Client: The target is a cupin domain protein from Pseudomonadota.

Target sequence: MSIQHFAPGDIIDISPVGGNLEATASATLIRENHIEVFRFVLKSGKSTPEHTAAGDLTIQCLQGVVELTMHGRVQVLEANQLVYLKADDAHTVKALADSVLLITILLRRQ

Starting minibinder: QFPFDLDKEILKEAAEIIKDGKNVEKKLRKLAKRWLKKNGYDDPSLISVVIFMVLIQQAVDAQ

In silico complex, binder last:
Amino acid sequence: MSIQHFAPGDIIDISPVGGNLEATASATLIRENHIEVFRFVLKSGKSTPEHTAAGDLTIQCLQGVVELTMHGRVQVLEANQLVYLKADDAHTVKALADSVLLITILLRRQ
Amino acid sequence: QFPFDLDKEILKEAAEIIKDGKNVEKKLRKLAKRWLKKNGYDDPSLISVVIFMVLIQQAVDAQ
Repeated sequence: MSIQHFAPGDIIDISPVGGNLEATASATLIRENHIEVFRFVLKSGKSTPEHTAAGDLTIQCLQGVVELTMHGRVQVLEANQLVYLKADDAHTVKALADSVLLITILLRRQ
Repeated sequence: QFPFDLDKEILKEAAEIIKDGKNVEKKLRKLAKRWLKKNGYDDPSLISVVIFMVLIQQAVDAQ
């Protein structure tokens, strides 16, 4: 496995490959000391464990629909919607359909 | 970028963890962290580990 990150100023195409989810790959798009950006494909019925992110983050749904569980509250995040979470907000993300998420996290690395 | 085709060794190990059924989440998280470190993520963020763990699980389930 090789890891390539885009340089500052590079334009990143976050669309699915040819508009096809099955050809769309999860990737680390940006990995810097203070910021990470991921494209995350989550297949229908799959869920993350409950976790915190160790930094403030946004979760943007690019395609599909996911269920966010946080503080006992369940919310649905659909395409073209974005949610902001604080570093200490423990949460779970479950795909209700095959989904693509853009995750941006601000890291507290020293 | 991540190559999406996971190593056959990681998939075999992950499949054995899932088949055994004991402490699956904890063991998959440790597996994911080890692979990220081996592949250039010397200090992987917690969210990177969670994402990769889920990607491994999805790949095993697809076989």

Consultant: All structures and binding changes here are computed predictions, not laboratory measurements.

Client: What does the first step, F2G+S45T in the binder, do?

Consultant: Predicted binding is much weaker. Both swaps are in loops, where F2 rests against target M1 and A27 and S45 hydrogen-bonds to target E36. Glycine removes the ring and threonine adds a methyl beside the hydroxyl, but the variant has no reliable placement, so neither swap can be singled out.

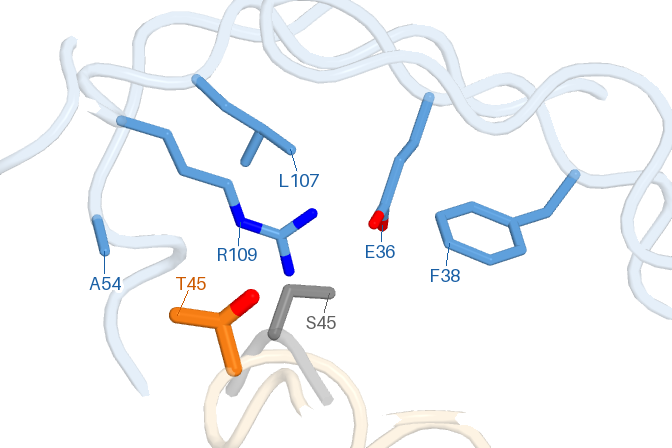
S45T overlaid on the parent pose near target E36 and F38, with the old side chain gray, the new one orange and target residues blue. Each close-up shows one of several predicted models, with close polar atoms joined by dashes; the discussion ignores those that don't recur across predictions.

Client: What about L55T+Q57E, in helix 3?

Consultant: The pair is expected to reduce affinity greatly. L55 lies against target S26 and F40, while Q57 has no steady partner. The swaps shrink a hydrophobic side chain and add a negative charge, but the new contacts are too uncertain to show what matters.

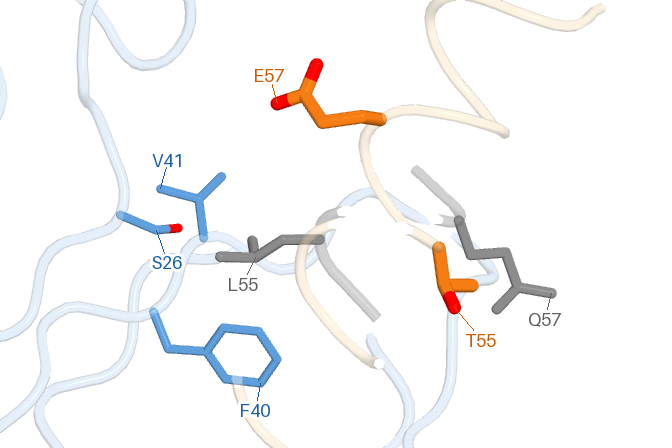
L55T+Q57E overlaid on the parent pose, with target S26, F40 and V41.

Client: And F2S+P3Y+I51V?

Consultant: Predicted affinity is far lower. Binder F2 and P3 both meet target M1, and I51 in helix 3 sits against target F38 and F40. Valine may cover those rings less well, though with simultaneous swaps and no dependable pose, that is conjecture.

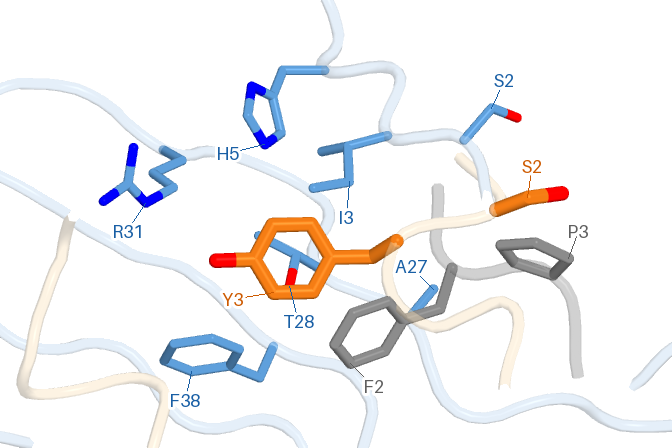
F2S+P3Y overlaid on the parent pose, near target S2, I3 and A27.

Client: How does D5E+S48T fare?

Consultant: Predicted binding is essentially unchanged, so the parent sequence stays. Loop position 5 has no steady target contact either way. In helix 3, threonine keeps serine's hydroxyl, along with its hydrogen bond to target E36 and its contact with target F38.

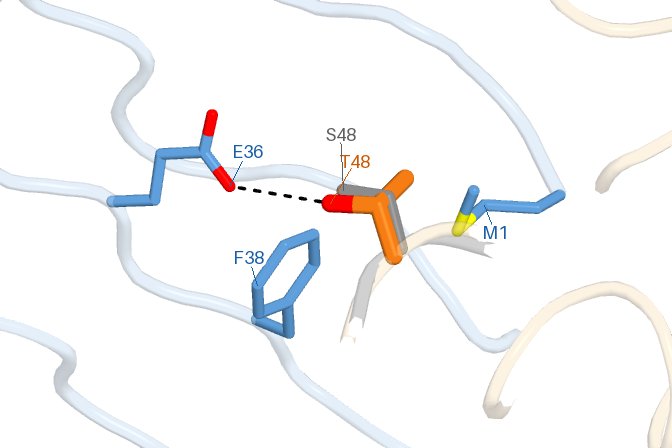
S48T with target M1, E36 and F38.

Client: What happens with F52E+L55V?

Consultant: This step is predicted to be very harmful. In helix 3, F52 touches target M1 and L55 touches target S26 and F40. A charge in place of a ring could suit that hydrophobic setting poorly, but the variant cannot be placed well enough to tell.

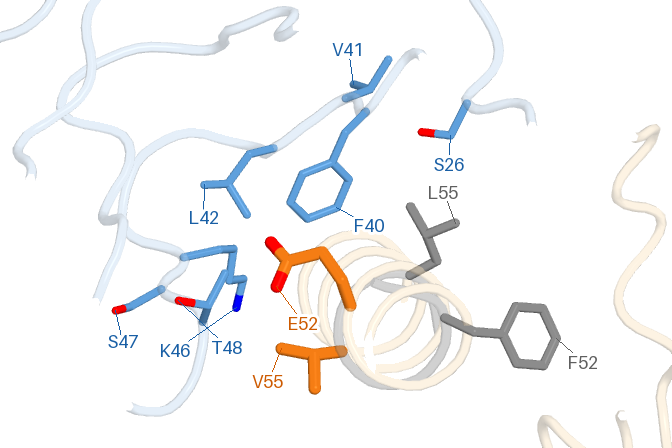
F52E+L55V overlaid on the parent pose, near target S26 and F40.

Client: And L46T+I47S+S48V, at the start of helix 3?

Consultant: Predicted affinity is about the same, and the swaps are not kept. Position 46 still grazes target T52. I47 leans on target F38 and I105, whereas serine only brushes target I105 and T52 to A54. V48 keeps the contact with target F38 but cannot hydrogen-bond to E36, which suggests that bond is dispensable.

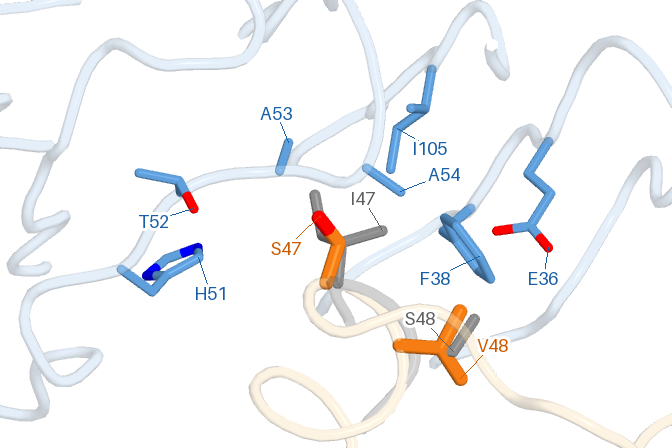
I47S+S48V with target E36, F38, A54 and I105.

Client: What does F2H+N39W+S45A give?

Consultant: Much weaker predicted binding. Histidine puts a more polar ring at a position facing target M1 and A27, tryptophan adds bulk in helix 2 where N39 skims target M1 and I3, and alanine removes the hydroxyl that bonds to target E36. No trustworthy pose emerges to separate these effects.

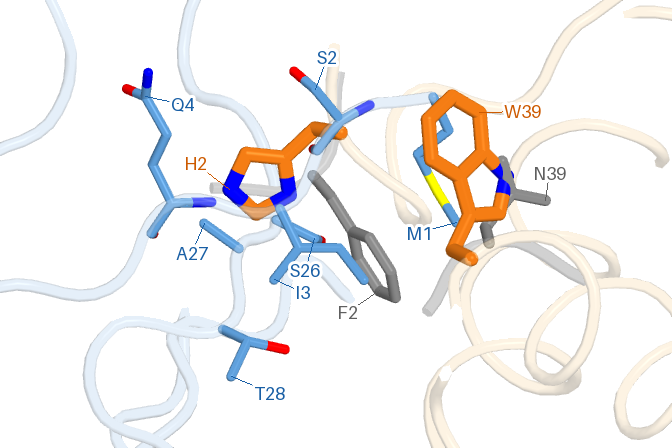
F2H+N39W overlaid on the parent pose, with target M1, I3 and A27.

Client: How about K12E+S45Q+S48T+L55N?

Consultant: Predicted binding is sharply reduced, and the binder's placement is uncertain. K12 in helix 1 has no steady target contact, and S48T is tolerated alongside D5E. Suspicion therefore leans toward the longer glutamine beside target E36 or the polar asparagine beside target F40, though neither is isolated.

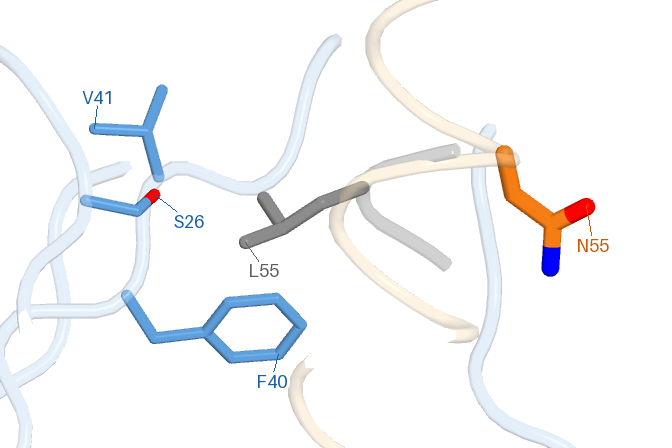
L55N overlaid on the parent pose, with target S26, F40 and V41.

Client: And S45T+L46D+Q57E?

Consultant: Together they are predicted to be harmless, with no gain to carry forward. T45 touches target A54 in place of serine's bond to E36, D46 grazes target H51 and T52, and E57 just reaches target K46. Binder R29 gains a hydrogen bond to the backbone of target E50, while binder I47 and S48 lose target F38 and S48 loses its E36 bond. Gains and losses may cancel.

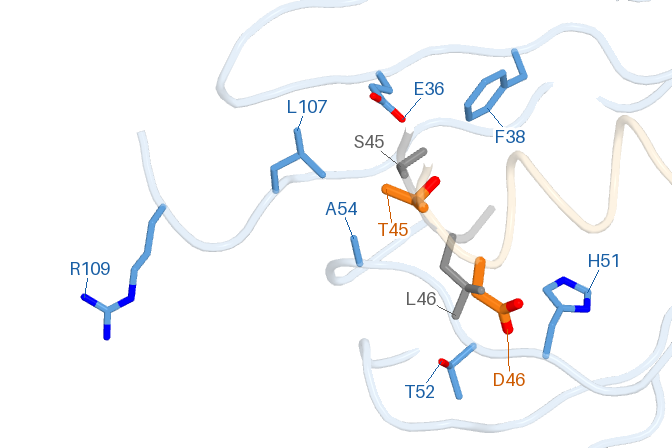
S45T+L46D with target E36, H51, T52 and A54.

Client: What comes of K38E+S45T+S48T?

Consultant: Predicted affinity is much lower, with no clear pose. Both serines hydrogen-bond to target E36, while K38 in helix 2 has no steady partner. Each threonine is tolerated in another combination, so crowding between the two, or the charge reversal at 38, might be responsible.

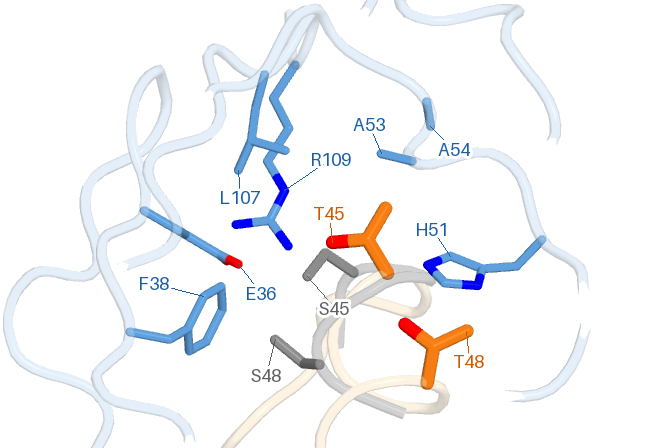
S45T+S48T overlaid on the parent pose, with target E36 and F38.

Client: What about the loop swaps F2L+Y41F?

Consultant: Predicted binding holds level, and the parent sequence is still the starting one. L2 loses phenylalanine's contacts with target M1 and A27. F41 gives up the hydrogen bond to target T28 but stays against target I3, T28 and R31 and adds M1, so the ring seems to matter more than its hydroxyl.

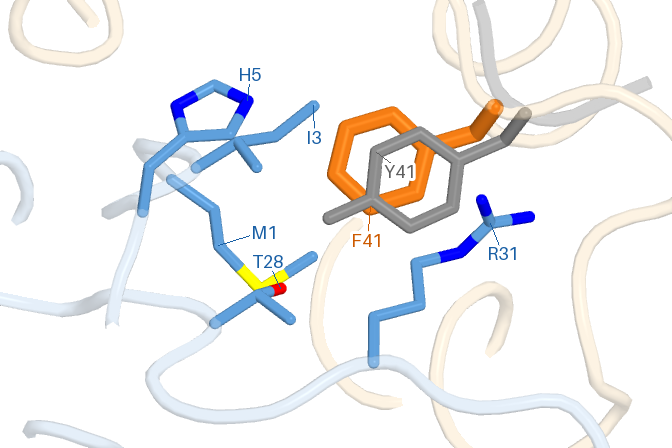
Y41F with target M1, I3, T28 and R31.

Client: And F2G+I47T+S48A?

Consultant: This step is expected to enhance affinity, and it becomes the parent sequence. T47 leaves target F38, keeps I105 and adds a hydrogen bond to the backbone of target A54. Threonine's methyl and hydroxyl plausibly suit this border between hydrophobic side chains and exposed backbone. A48 keeps target F38 without the E36 bond, and G2 merely brushes target S2. The credit belongs to the set.

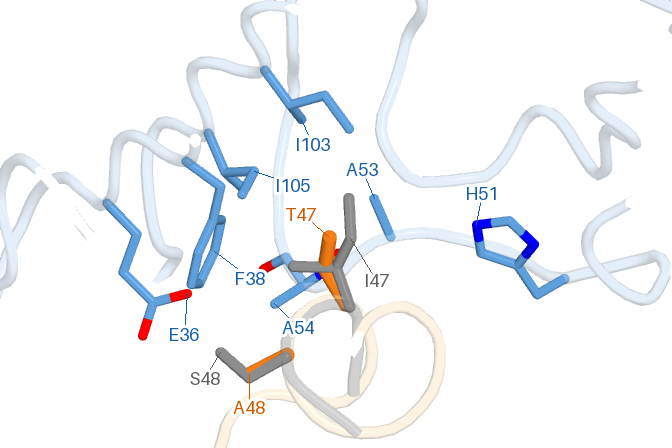
I47T+S48A with target F38, A54 and I105.

Client: From there, what does F4Y+S45G+V50A+M53W do?

Consultant: Predicted binding is far weaker. In the parent sequence, loop residue F4 lies along target S26 to T28 and S45 bonds to target E36. In helix 3, V50 meets target T48, P49 and H51, and M53 meets P49. Resizing all these side chains may spoil the fit, but the new contacts are unresolved.

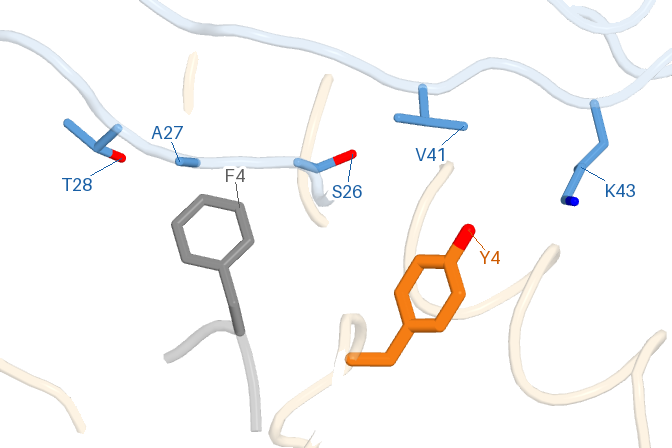
F4Y overlaid on the parent pose, with target S26, A27 and T28.

Client: How does L11I+S45T+L55T+Q57E turn out?

Consultant: Predicted affinity is higher, and all four swaps are carried forward. T45 keeps the hydrogen bond to target E36 and now nestles against it too. T55 leaves target F40 and only skims S26, E57 grazes target K46 and S47, and position 11 stays off the interface. Binder D42 gains a backbone hydrogen bond to target R31, and binder L46 settles against target H51. L55T+Q57E is predicted to be very harmful in the starting design, so its effect apparently depends on the surrounding sequence.

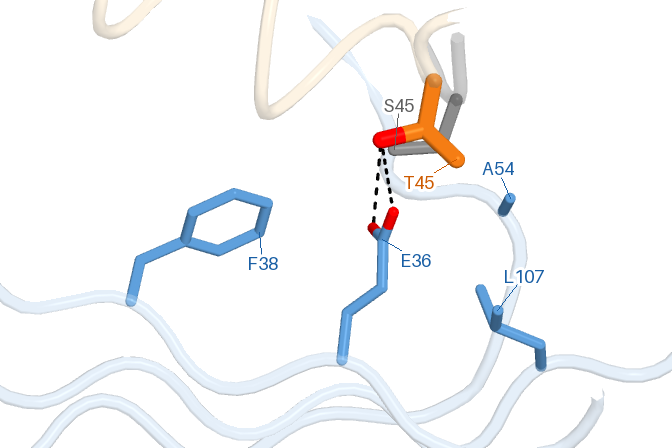
S45T with target E36, F38, A54 and L107.

Client: And F4L+L46I+I51L+Q58F?

Consultant: That is expected to reduce affinity greatly, and it leaves no credible pose. F4 contacts target S26 and A27, L46 target H51, and I51 target F38 and F40. The amide of Q58, late in helix 3, hydrogen-bonds to the backbone of target V41 and K43. Phenylalanine cannot do that, which is one plausible cause among several.

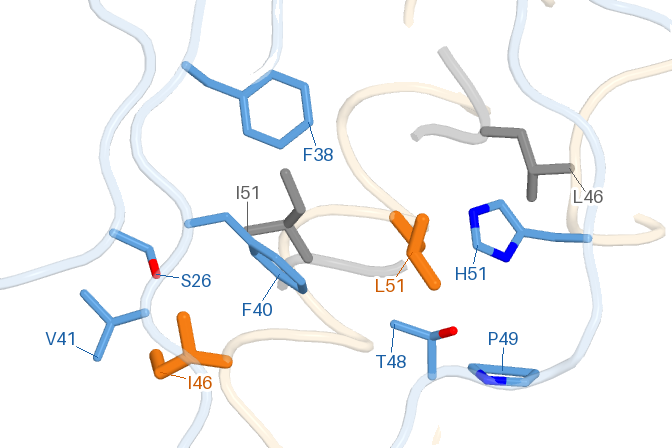
L46I+I51L with target F38, F40 and H51.

Client: What about L46V+A48N?

Consultant: Predicted binding is reduced. The shorter V46 hardly reaches target H51, and N48 trades contact with target F38 for a hydrogen bond to E36. Meanwhile binder T45 loses its own E36 bond, D42 its bond to target R31, and E25 its contact with target P49. The new hydrogen bond may displace more than it supplies.

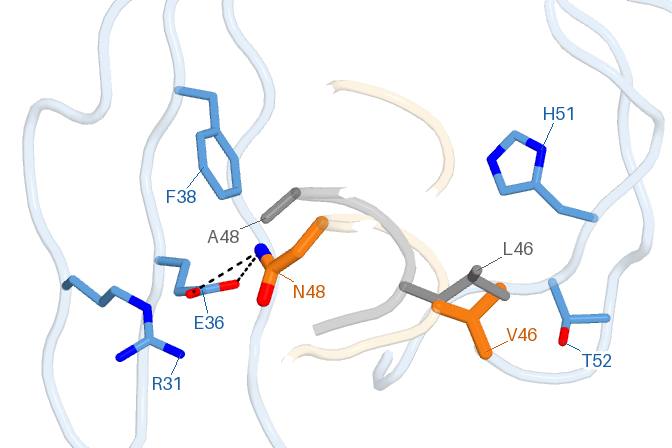
L46V+A48N with target E36, F38 and H51.

Client: What is the effect of E25R+V50I+E57R+D61Q?

Consultant: Predicted affinity is lower, and the binder sits differently. Position 25 in helix 2 loses target P49, I50 moves from target T48, P49 and H51 to A54, and R57 has no steady partner. Q61 loses aspartate's salt bridge to target K46. Removing acids near that lysine may contribute, but the shifted pose blurs individual effects.

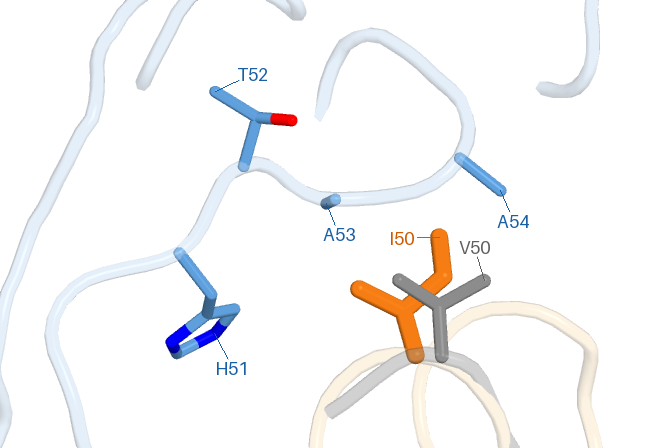
V50I, with the old binder overlaid on the new pose, near target H51 and A54.

Client: And L46D+F52A?

Consultant: Predicted binding is much stronger, making this the parent sequence. The swapped residues' own contacts hardly explain it: D46 only grazes target H51 and T52, where leucine rests on H51, and A52 brushes target M1, where F52 by now has no steady contact. Elsewhere, binder F4 leaves target S26 and A27, forms a backbone-to-backbone hydrogen bond with target M1 and touches S2, while binder W35 also meets M1. Removing the ring may make room for the target's N-terminus, though F52A is not tested alone.

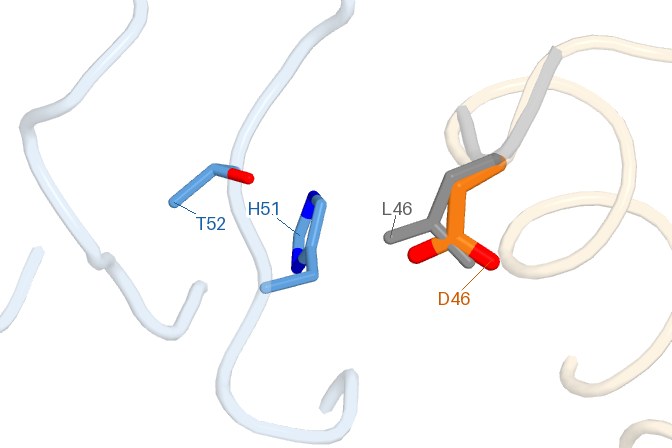
L46D with target H51 and T52.

Client: How about R29E+A52L?

Consultant: The pair is predicted to be very harmful. R29 in helix 2 lightly touches target P49, E50 and H51, whereas glutamate does not, perhaps because E50 repels it. L52 loses alanine's slight contact with target M1, and binder F4 abandons target M1 and S2 to pair with the backbone of S26. This fits a need for space at 52, but the charge reversal could matter too.

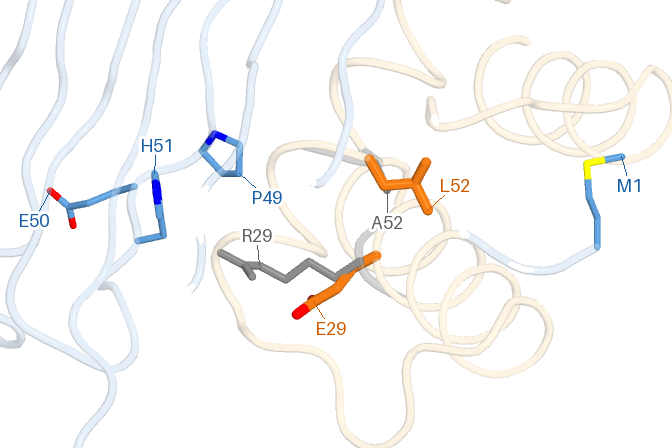
R29E+A52L with target M1, P49, E50 and H51.

Client: Which design comes out best overall?

Consultant: The one carrying F2G+L11I+S45T+L46D+I47T+S48A+F52A+L55T+Q57E. Its predicted affinity is far higher than the starting design's, and its interface is modelled with confidence.

Final sequence: QGPFDLDKEIIKEAAEIIKDGKNVEKKLRKLAKRWLKKNGYDDPTDTAVVIAMVTIEQAVDAQ

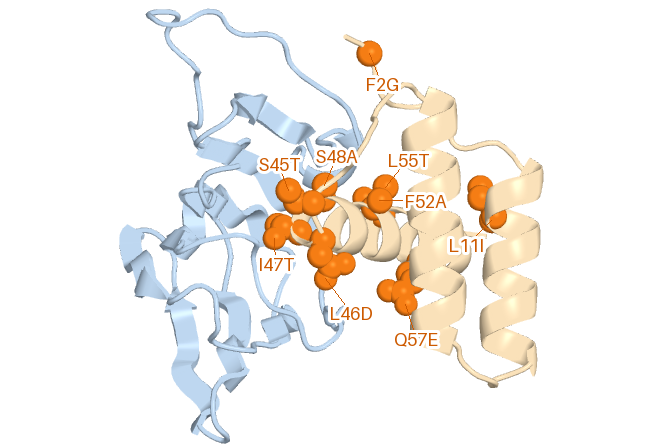
The final complex, with the target pale blue, the binder pale orange and side chains that differ from the start as orange spheres.

Client: So what does this target want from a binder?

Consultant: The predictions favor a hydrophobic face on helix 3, with I51 and V54 over the target's F38 and F40 patch, and V50 and M53 against the target loop around P49. Polar residues flank it. At one end, Q58 offers an amide to the backbone of target V41 and K43, and D61 an acid to target K46. At the other, T45 offers a hydroxyl to target E36, beside the compact T47 and A48 on target F38.

They also favor an aromatic ring at binder position 41 against target I3, T28 and R31, with the backbone of binder D42 and D43 bonding to R31. A small residue at 52 appears to let binder F4, W35, L36 and I51 gather around target M1.

Swaps to avoid, since they accompany weaker predicted binding, include bulk or charge at 52, asparagine at 48, an acid at 29, and loss of the amide at 58 or the acid at 61. Each comes bundled with other swaps, so these are inferences to recheck whenever the parent sequence changes.